# A minibinder against the tissue metalloprotease inhibitor of Ancylostoma

Target sequence: MRVAIVFIACFAVAHACKCEKKPRPPLEKLLCQSQFVTHAKVTKKRIDGYFIYYDLEHKEVYKPKDRSIPIELFSWREKENCGVPDLEEGKEYLIGGKVTDYGDGDLVISVSRCDLLRNWTDVSGEEKKLLGTFKCENQS

Starting binder: QSPVAQALEEILKILQQYPDLDEDELEAILEQVVEIKKQNPNMSESEESLVEYITDLIMKRMRQIKKAQ

Modelled complex:
């Protein structure tokens, strides 16, 4: 099948990720906005098309608590699309972002620069206490 | 309706009209979505949501094709 797609894209040269122009929300708000929150080690990194994929070793999953989440995390490859191309194999992070259900139990997790992303070594003891105790509206 | 929203709705219409697009065709459509994002950094929240929906639909179909292989 041939699909002739004709799009007229508006010309704009601004490549900055939109959320980077705003103050970062406090940690508690990011935790509650996130559909998953994990302390994880990156074990593998690969680029495929417009996306970058990370294999994660989950050290502790703070959200959700009633089901498992996949080990494969994806992001847009390019920072201009709010992508996260710069996680390092062997490093540990606090990650929170979006869970997408593609049907038939095919769950995928993703992260953007607008989401929760911290080097684990920068997470304070008080913040770790919050990770274990935070509550959000309609959390079961 | 903005030109961005019009372009995104045309993409969605194509995806809905042609459920049997192959990987190359889906990749070409994804490239157009990426170009729209690059050229319109100040899209509205509704336009951002439409991009997300379209991207998820493309990803779902590409994953289904790869499973059949």
């Amino acid at each position: 099948m041939r699909v002739a797609i004709v799009f007229i894209a508006c010309f704009a040269v601004a490549h900055a990720c939109k959320c980077e122009k705003k103050p970062r929300p406090p940690l508690e708000k990011l935790l509650c906005q996130s559909q998953f929150v994990t302390h994880a080690k990156v074990t593998k990194k690969r680029i495929d098309g417009y996306f970058i994929y990370y294999d994660l070793e989950h050290k502790e999953v703070y959200k959700p608590k009633d089901r498992s989440i996949p080990i494969e995390l994806f992001s847009w490859r390019e920072k201009e699309n709010c992508g996260v191309p710069d996680l390092e194999e062997g490093k540990e992070y606090l990650i929170g972002g979006k869970v997408t259900d593609y049907g038939d139990g095919d769950l995928v997790i993703s992260v953007s620069r607008c989401d929760l992303l911290r080097n684990w070594t920068d997470v304070s003891g008080e913040e770790k206490k919050l990770l274990g105790t935070f509550k959000c509206e309609n959390q079961s | 309706q903005s030109p961005v929203a019009q372009a995104l709705e045309e993409i969605l219409k194509i995806l809905q009209q042609y459920p049997d697009l192959d990987e190359d065709e889906l990749e070409a459509i994804l490239e157009q979505v990426v170009e729209i994002k690059k050229q319109n950094p100040n899209m509205s929240e509704s336009e951002e949501s439409l991009v997300e929906y379209i991207t998820d639909l493309i990803m779902k179909r590409m994953r289904q094709i790869k499973k059949a292989q």

All structures and outcomes here come from computational prediction, and real binding may differ.

## The binder's first two helices and the following loop

Step 1 is A7M+N40M. In the binder, Ala7 of helix 1 has no stable target contact, and loop residue Asn40 only grazes the target's Cys10. The variant ranks about level with the starting design, which remains the running best. Neither methionine settles against the target.

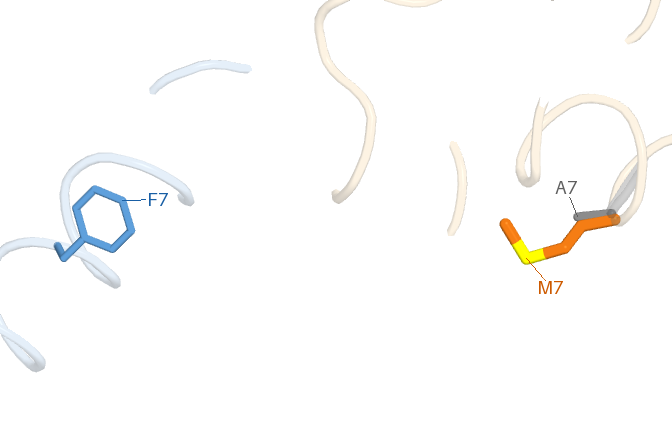
A7M near the target's Phe7, with the old side chain in gray, the new one in orange and target residues in blue. Throughout, dashed lines are the polar contacts of just the one model drawn; only those that persist from model to model count as bonds in the text.

Step 2, L30W+N40M, repeats the loop change and replaces Leu30, which lies in helix 2 against the target's Tyr50 and Phe51. It ranks far lower, and the model cannot place the binder with confidence. Tryptophan may be too bulky here, although it is not tested alone.

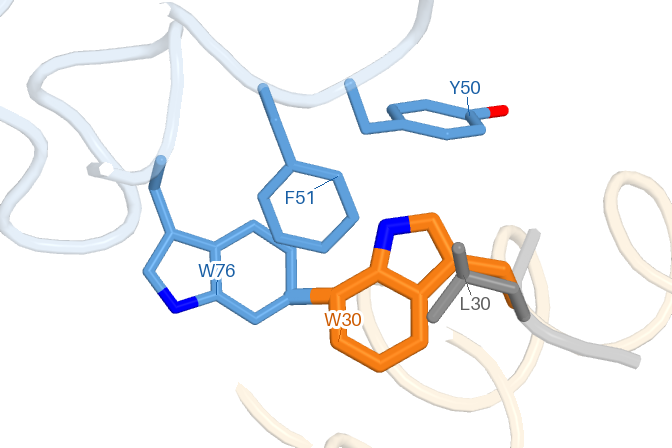
L30W with the target's Tyr50, Phe51 and Trp76.

Step 3, L30I+V34W, alters Leu30 along with Val34, one helical turn away, which rests on the target's Tyr50 and Trp76. The result is far inferior by the score, with no reliable docking. Either isoleucine's branching near the backbone or tryptophan's size could spoil the fit against these rings.

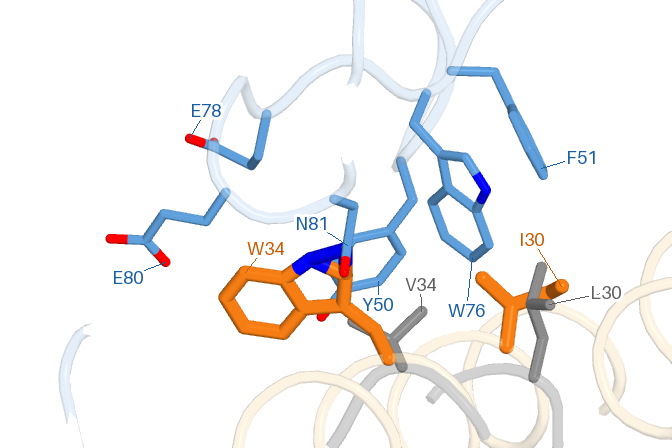
V34W and L30I with target residues including Tyr50, Phe51 and Trp76.

## Helix 3 and the edges of the interface

In step 4, K60L replaces a helix 3 lysine that lies against the target's Tyr102. The design ranks lower. Leu60 touches Tyr102 and the target's Val108, but the binder shifts and its Met59 loses Tyr102. A branched, nonpolar side chain apparently suits this spot less than a long, flexible one with a polar tip.

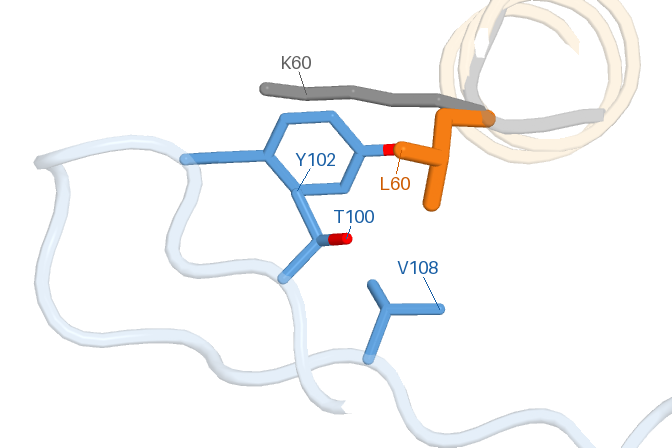
K60L with the target's Thr100, Tyr102 and Val108, the old binder superimposed on the new pose.

Step 5, E25R, reverses the charge of a helix 2 residue that touches the target's Met1 and hydrogen-bonds to the backbone of its Arg2. The rank is essentially unchanged, and the change is not kept. Arg25 has no lasting contact, so those interactions with the target's N-terminus seem dispensable.

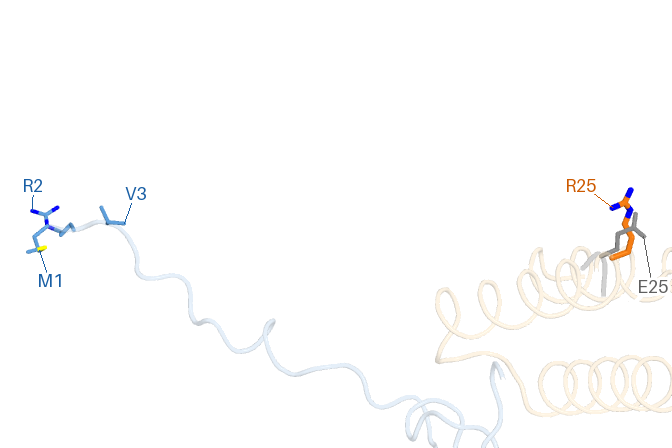
E25R with the target's Met1, Arg2 and Val3.

Step 6 is N40A, trimming the loop residue that brushes the target's Cys10. By the score it is equivalent to the running best, still the starting design. Ala40 makes no stable contact, and new packing of binder Gln32 and Pro41 on target Ile5 and Val13, respectively, brings no evident benefit.

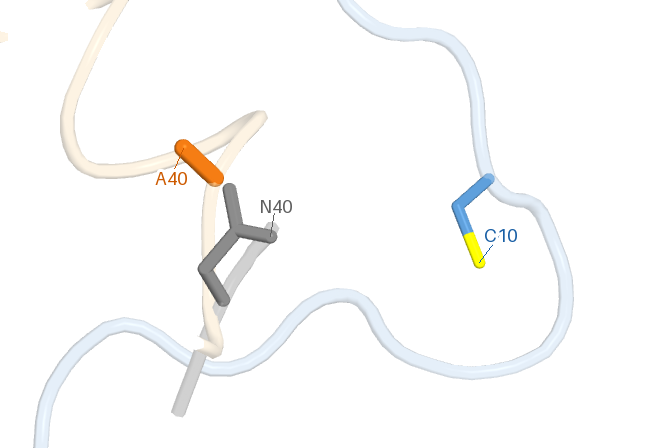
N40A beside the target's Cys10.

Step 7, T55V+K60R, changes two helix 3 residues: Thr55, against the target's Trp76, and Lys60, against its Tyr102. This variant ranks higher and becomes the running best. Val55 stays on Trp76, while Arg60 keeps Tyr102 and adds hydrogen bonds to the target backbone at Asp101 and Tyr102. Binder Leu30 loses the target's Phe51. Valine offers the indole a fully nonpolar surface and arginine offers extra hydrogen-bond donors, so either could explain the gain.

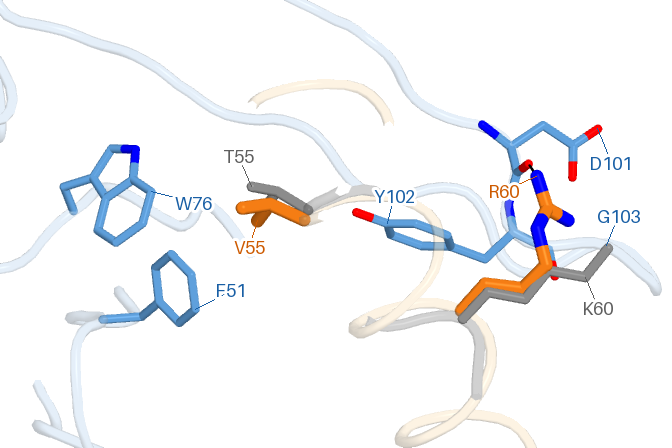
K60R and T55V with target residues including Trp76, Asp101 and Tyr102.

Step 8, K67P, concerns a lysine near the end of helix 3 that lightly touches the target's Gly103, Asp104 and Asp106. It ranks far lower. Pro67 holds no target contact. So light a contact hardly explains the drop, but proline may distort the helix, and it removes a positive charge near two aspartates.

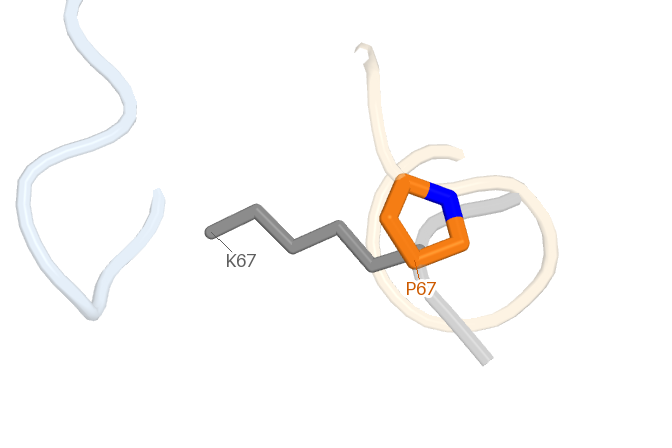
K67P, with the old binder superimposed on the new pose and no target residue near enough to draw.

## The surfaces around the target's Tyr50 and Tyr102

Step 9, V34A+R60G, shortens Val34, on the target's Tyr50 and Trp76, and strips away the Arg60 side chain that engages its Asp101 and Tyr102. The pair is inferior by the score. Ala34 retains both rings, but Gly60 scarcely reaches Tyr102. Despite some added packing elsewhere, binder Glu48 also loses its salt bridge to the target's Lys18. The missing polar bonds, a smaller packing surface or glycine's poor helix propensity could each contribute.

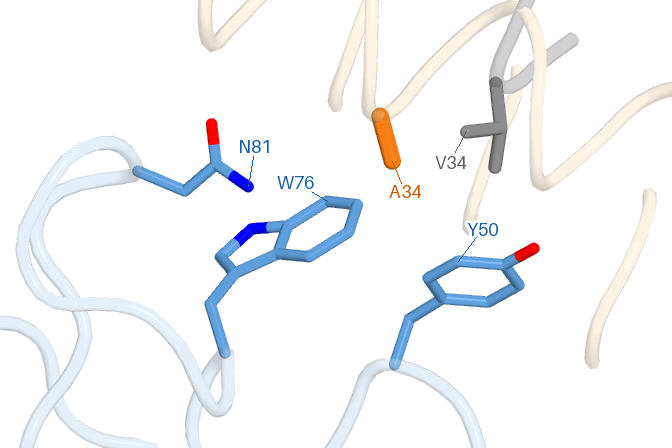
V34A with the target's Tyr50, Trp76 and Asn81.

In step 10, E48Q+R60H neutralizes the helix 3 partner of the target's Lys18 and replaces Arg60 beside its Tyr102. The rank falls far lower, and no trustworthy complex is predicted. Glutamine cannot form a salt bridge and histidine lacks arginine's reach, but the two effects cannot be separated.

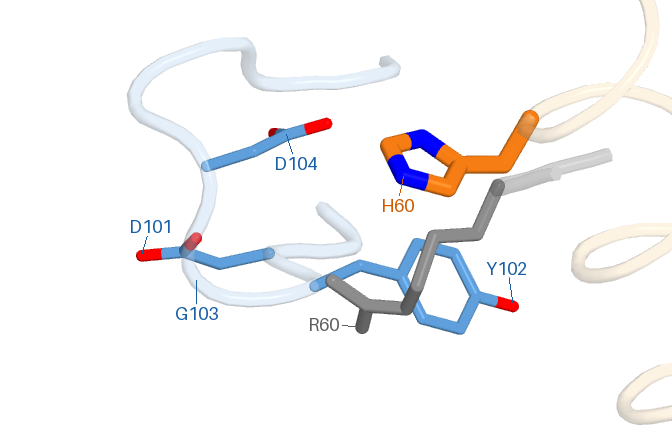
R60H with the target's Asp101, Tyr102, Gly103 and Asp104.

Step 11 applies E31P to a helix 2 residue resting on the target's Tyr50. It ranks lower than the running best. Pro31 still touches Tyr50, and binder Asp56 gains a hydrogen bond to the target's Tyr102. The cost probably lies in the helix itself, since proline has no backbone NH to continue its hydrogen bonding.

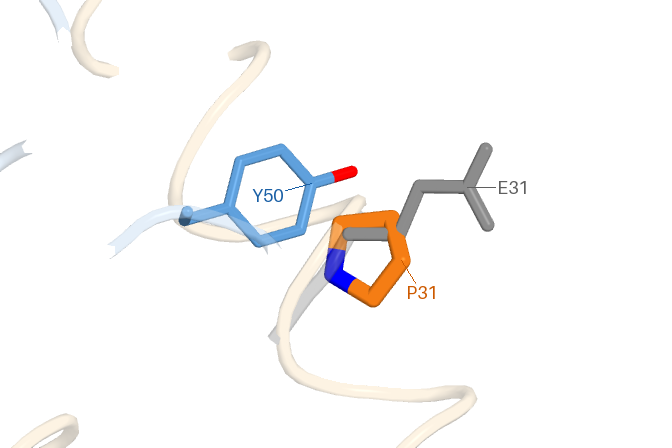
E31P beside the target's Tyr50.

Step 12, L30Y+R60M, replaces Leu30, on the target's Tyr50, and Arg60, bonded to the backbone of its Asp101 and Tyr102. By the score the variant is far inferior, and its placement is uncertain. Tyrosine may crowd the site, while methionine has length but no side-chain hydrogen-bond donors. Either might be responsible.

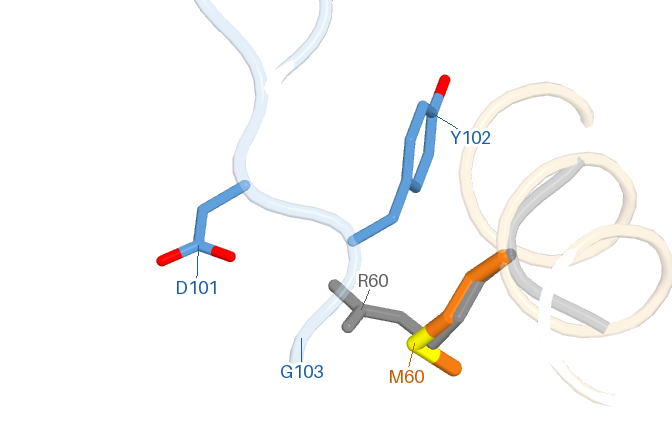
R60M with the target's Asp101, Tyr102 and Gly103, the variant superimposed on the earlier design's pose.

Step 13 is V34T+P41L. Val34 sits on the target's Tyr50 and Trp76, and loop residue Pro41 skims its Ala14 and Lys18. The design ranks far lower. Thr34 keeps only Tyr50, Leu41 packs against Ala14, and binder Lys38 gains a salt bridge to the target's Glu78. A hydroxyl may be unwelcome beside Trp76, or the loop may need proline's rigidity.

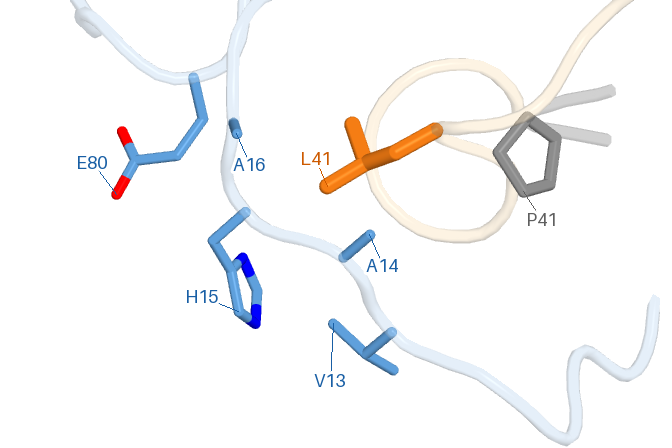
P41L with target residues including Val13, Ala14 and His15.

## The face of the target's strands

Step 14, M59H, changes a helix 3 residue lying against the target's Phe51 and Tyr102. It is superior by the score and is carried forward. His59 keeps both contacts, adds the target's Phe74 and hydrogen-bonds to its Tyr53 and Tyr102. In helix 2, Glu27 regains the target's Tyr50 and Leu30 reaches its Phe51 and Trp76, although binder Arg60 loses the bond to Asp101. Histidine likely fits because its ring can both pack among aromatics and pair with tyrosines.

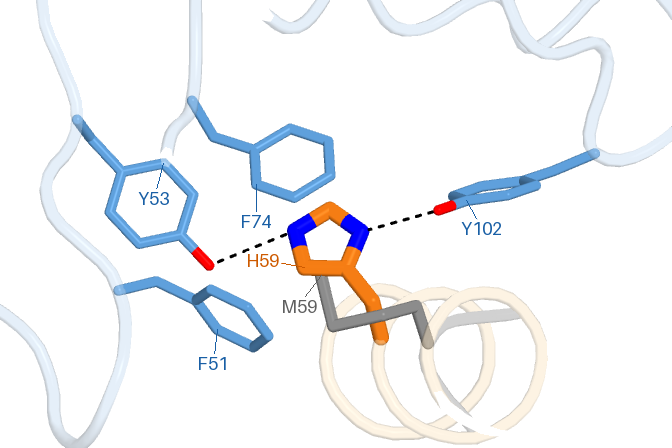
M59H with the target's Phe51, Tyr53, Phe74 and Tyr102.

Step 15, K37M+D56L, removes two charges: Lys37 in helix 2 touches the target's Asn81, and Asp56 in helix 3 forms a salt bridge with its Lys98. The variant ranks higher and takes over as the running best. Met37 keeps Asn81, reaches the target's Trp76 and makes a backbone hydrogen bond to its His15. Leu56 gives up the salt bridge and makes a backbone hydrogen bond to the target's Tyr102. Nonpolar side chains may sit more easily beside this aromatic surface, though neither change is isolated.

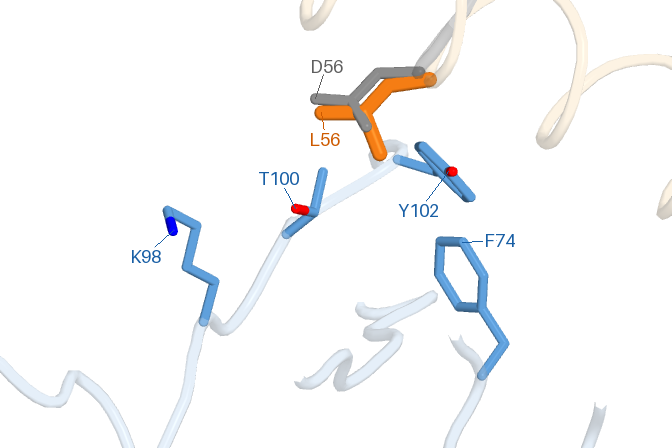
D56L with the target's Phe74, Lys98, Thr100 and Tyr102.

In step 16, R63V replaces a helix 3 arginine that forms salt bridges with the target's Glu72 and Asp106 and lies against its Tyr102 and Val108. The outcome is a lower rank. Val63 has no persistent contact, presumably being too short to reach and having no charge for the two acids. New packing of binder Leu56 on the target's Phe74 does not compensate.

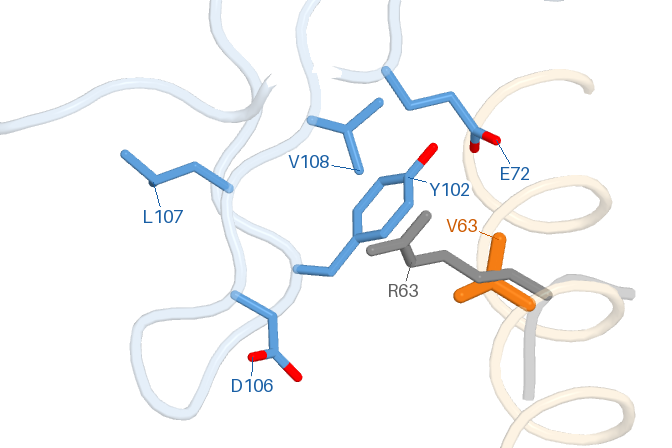
R63V with target residues including Glu72, Tyr102, Asp106 and Val108.

Step 17 is H59L. His59 now packs against the target's Phe51, Tyr53, Phe74 and Tyr102, hydrogen-bonding to both tyrosines. The variant is far inferior by the score. Leu59 retains only the phenylalanines, and the binder moves. Some contacts form elsewhere, but binder Glu27, Leu30 and Leu56 lose target Tyr50, Trp76 and Tyr102, respectively. Together with step 14, this suggests that nonpolar packing alone is a poor substitute for histidine's polar ring.

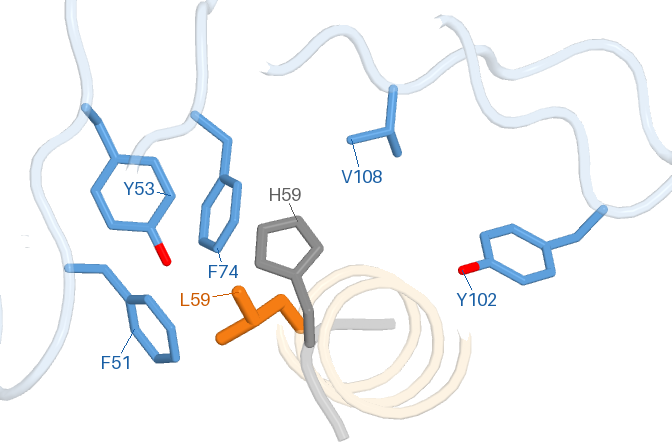
H59L with target residues including Phe51, Tyr53, Phe74 and Tyr102.

## The target's Tyr50 loop

Step 18, E27V, changes a helix 2 glutamate that leans on the target's Tyr50. It ranks lower and is set aside. Val27 makes no sustained contact, probably because it lacks glutamate's reach.

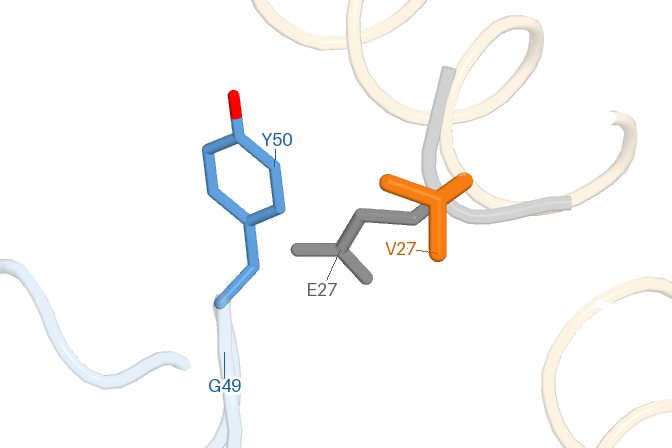
E27V with the target's Gly49 and Tyr50.

## The final design and the target's preferences

The best design overall is that of step 15, carrying K37M+T55V+D56L+M59H+K60R. It ranks far higher than the start, and its interface is predicted with confidence.

Final binder: QSPVAQALEEILKILQQYPDLDEDELEAILEQVVEIMKQNPNMSESEESLVEYIVLLIHRRMRQIKKAQ

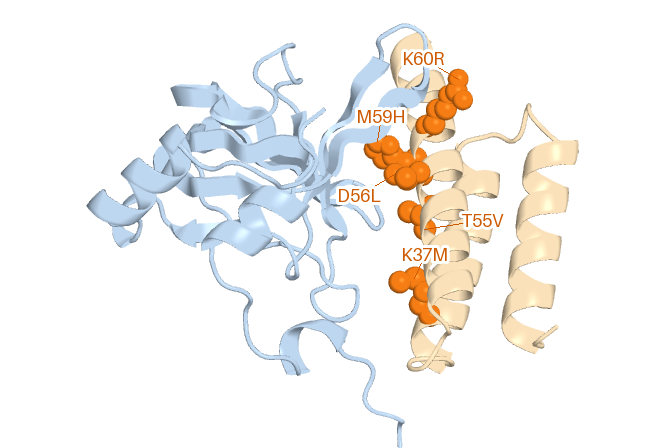
The final complex, with the target in pale blue, the binder in pale orange and side chains that differ from the start as orange spheres.

The predictions favor a binder that covers the target's aromatic residues with helices 2 and 3. The clearest preference is for histidine at binder position 59, where it packs among four rings and hydrogen-bonds to the target's Tyr53 and Tyr102. Modest nonpolar side chains, binder Leu30, Val34, Met37 and Val55, cover the target's Tyr50, Phe51 and Trp76, with binder Leu56 near its Tyr102. Support for these comes only from paired changes.

Around this core, the model prefers long, charged side chains. Binder Arg63 bridges the target's Glu72 and Asp106, Arg60 bonds to the backbone of its Tyr102, and Glu27 reaches its Tyr50. Binder Glu48, Lys66 and Lys67 pair with target Lys18, Asp48 and Asp106, respectively, though the value of these bridges is not isolated.

The predictions argue against proline at binder positions 31 and 67, valine at 27 and 63, and leucine at 59 and 60. Large aromatics at 30 or 34 also look risky, since every variant containing one lacks a confident placement. Binder positions 7, 25 and 40 appear tolerant, with little to gain from the changes tried.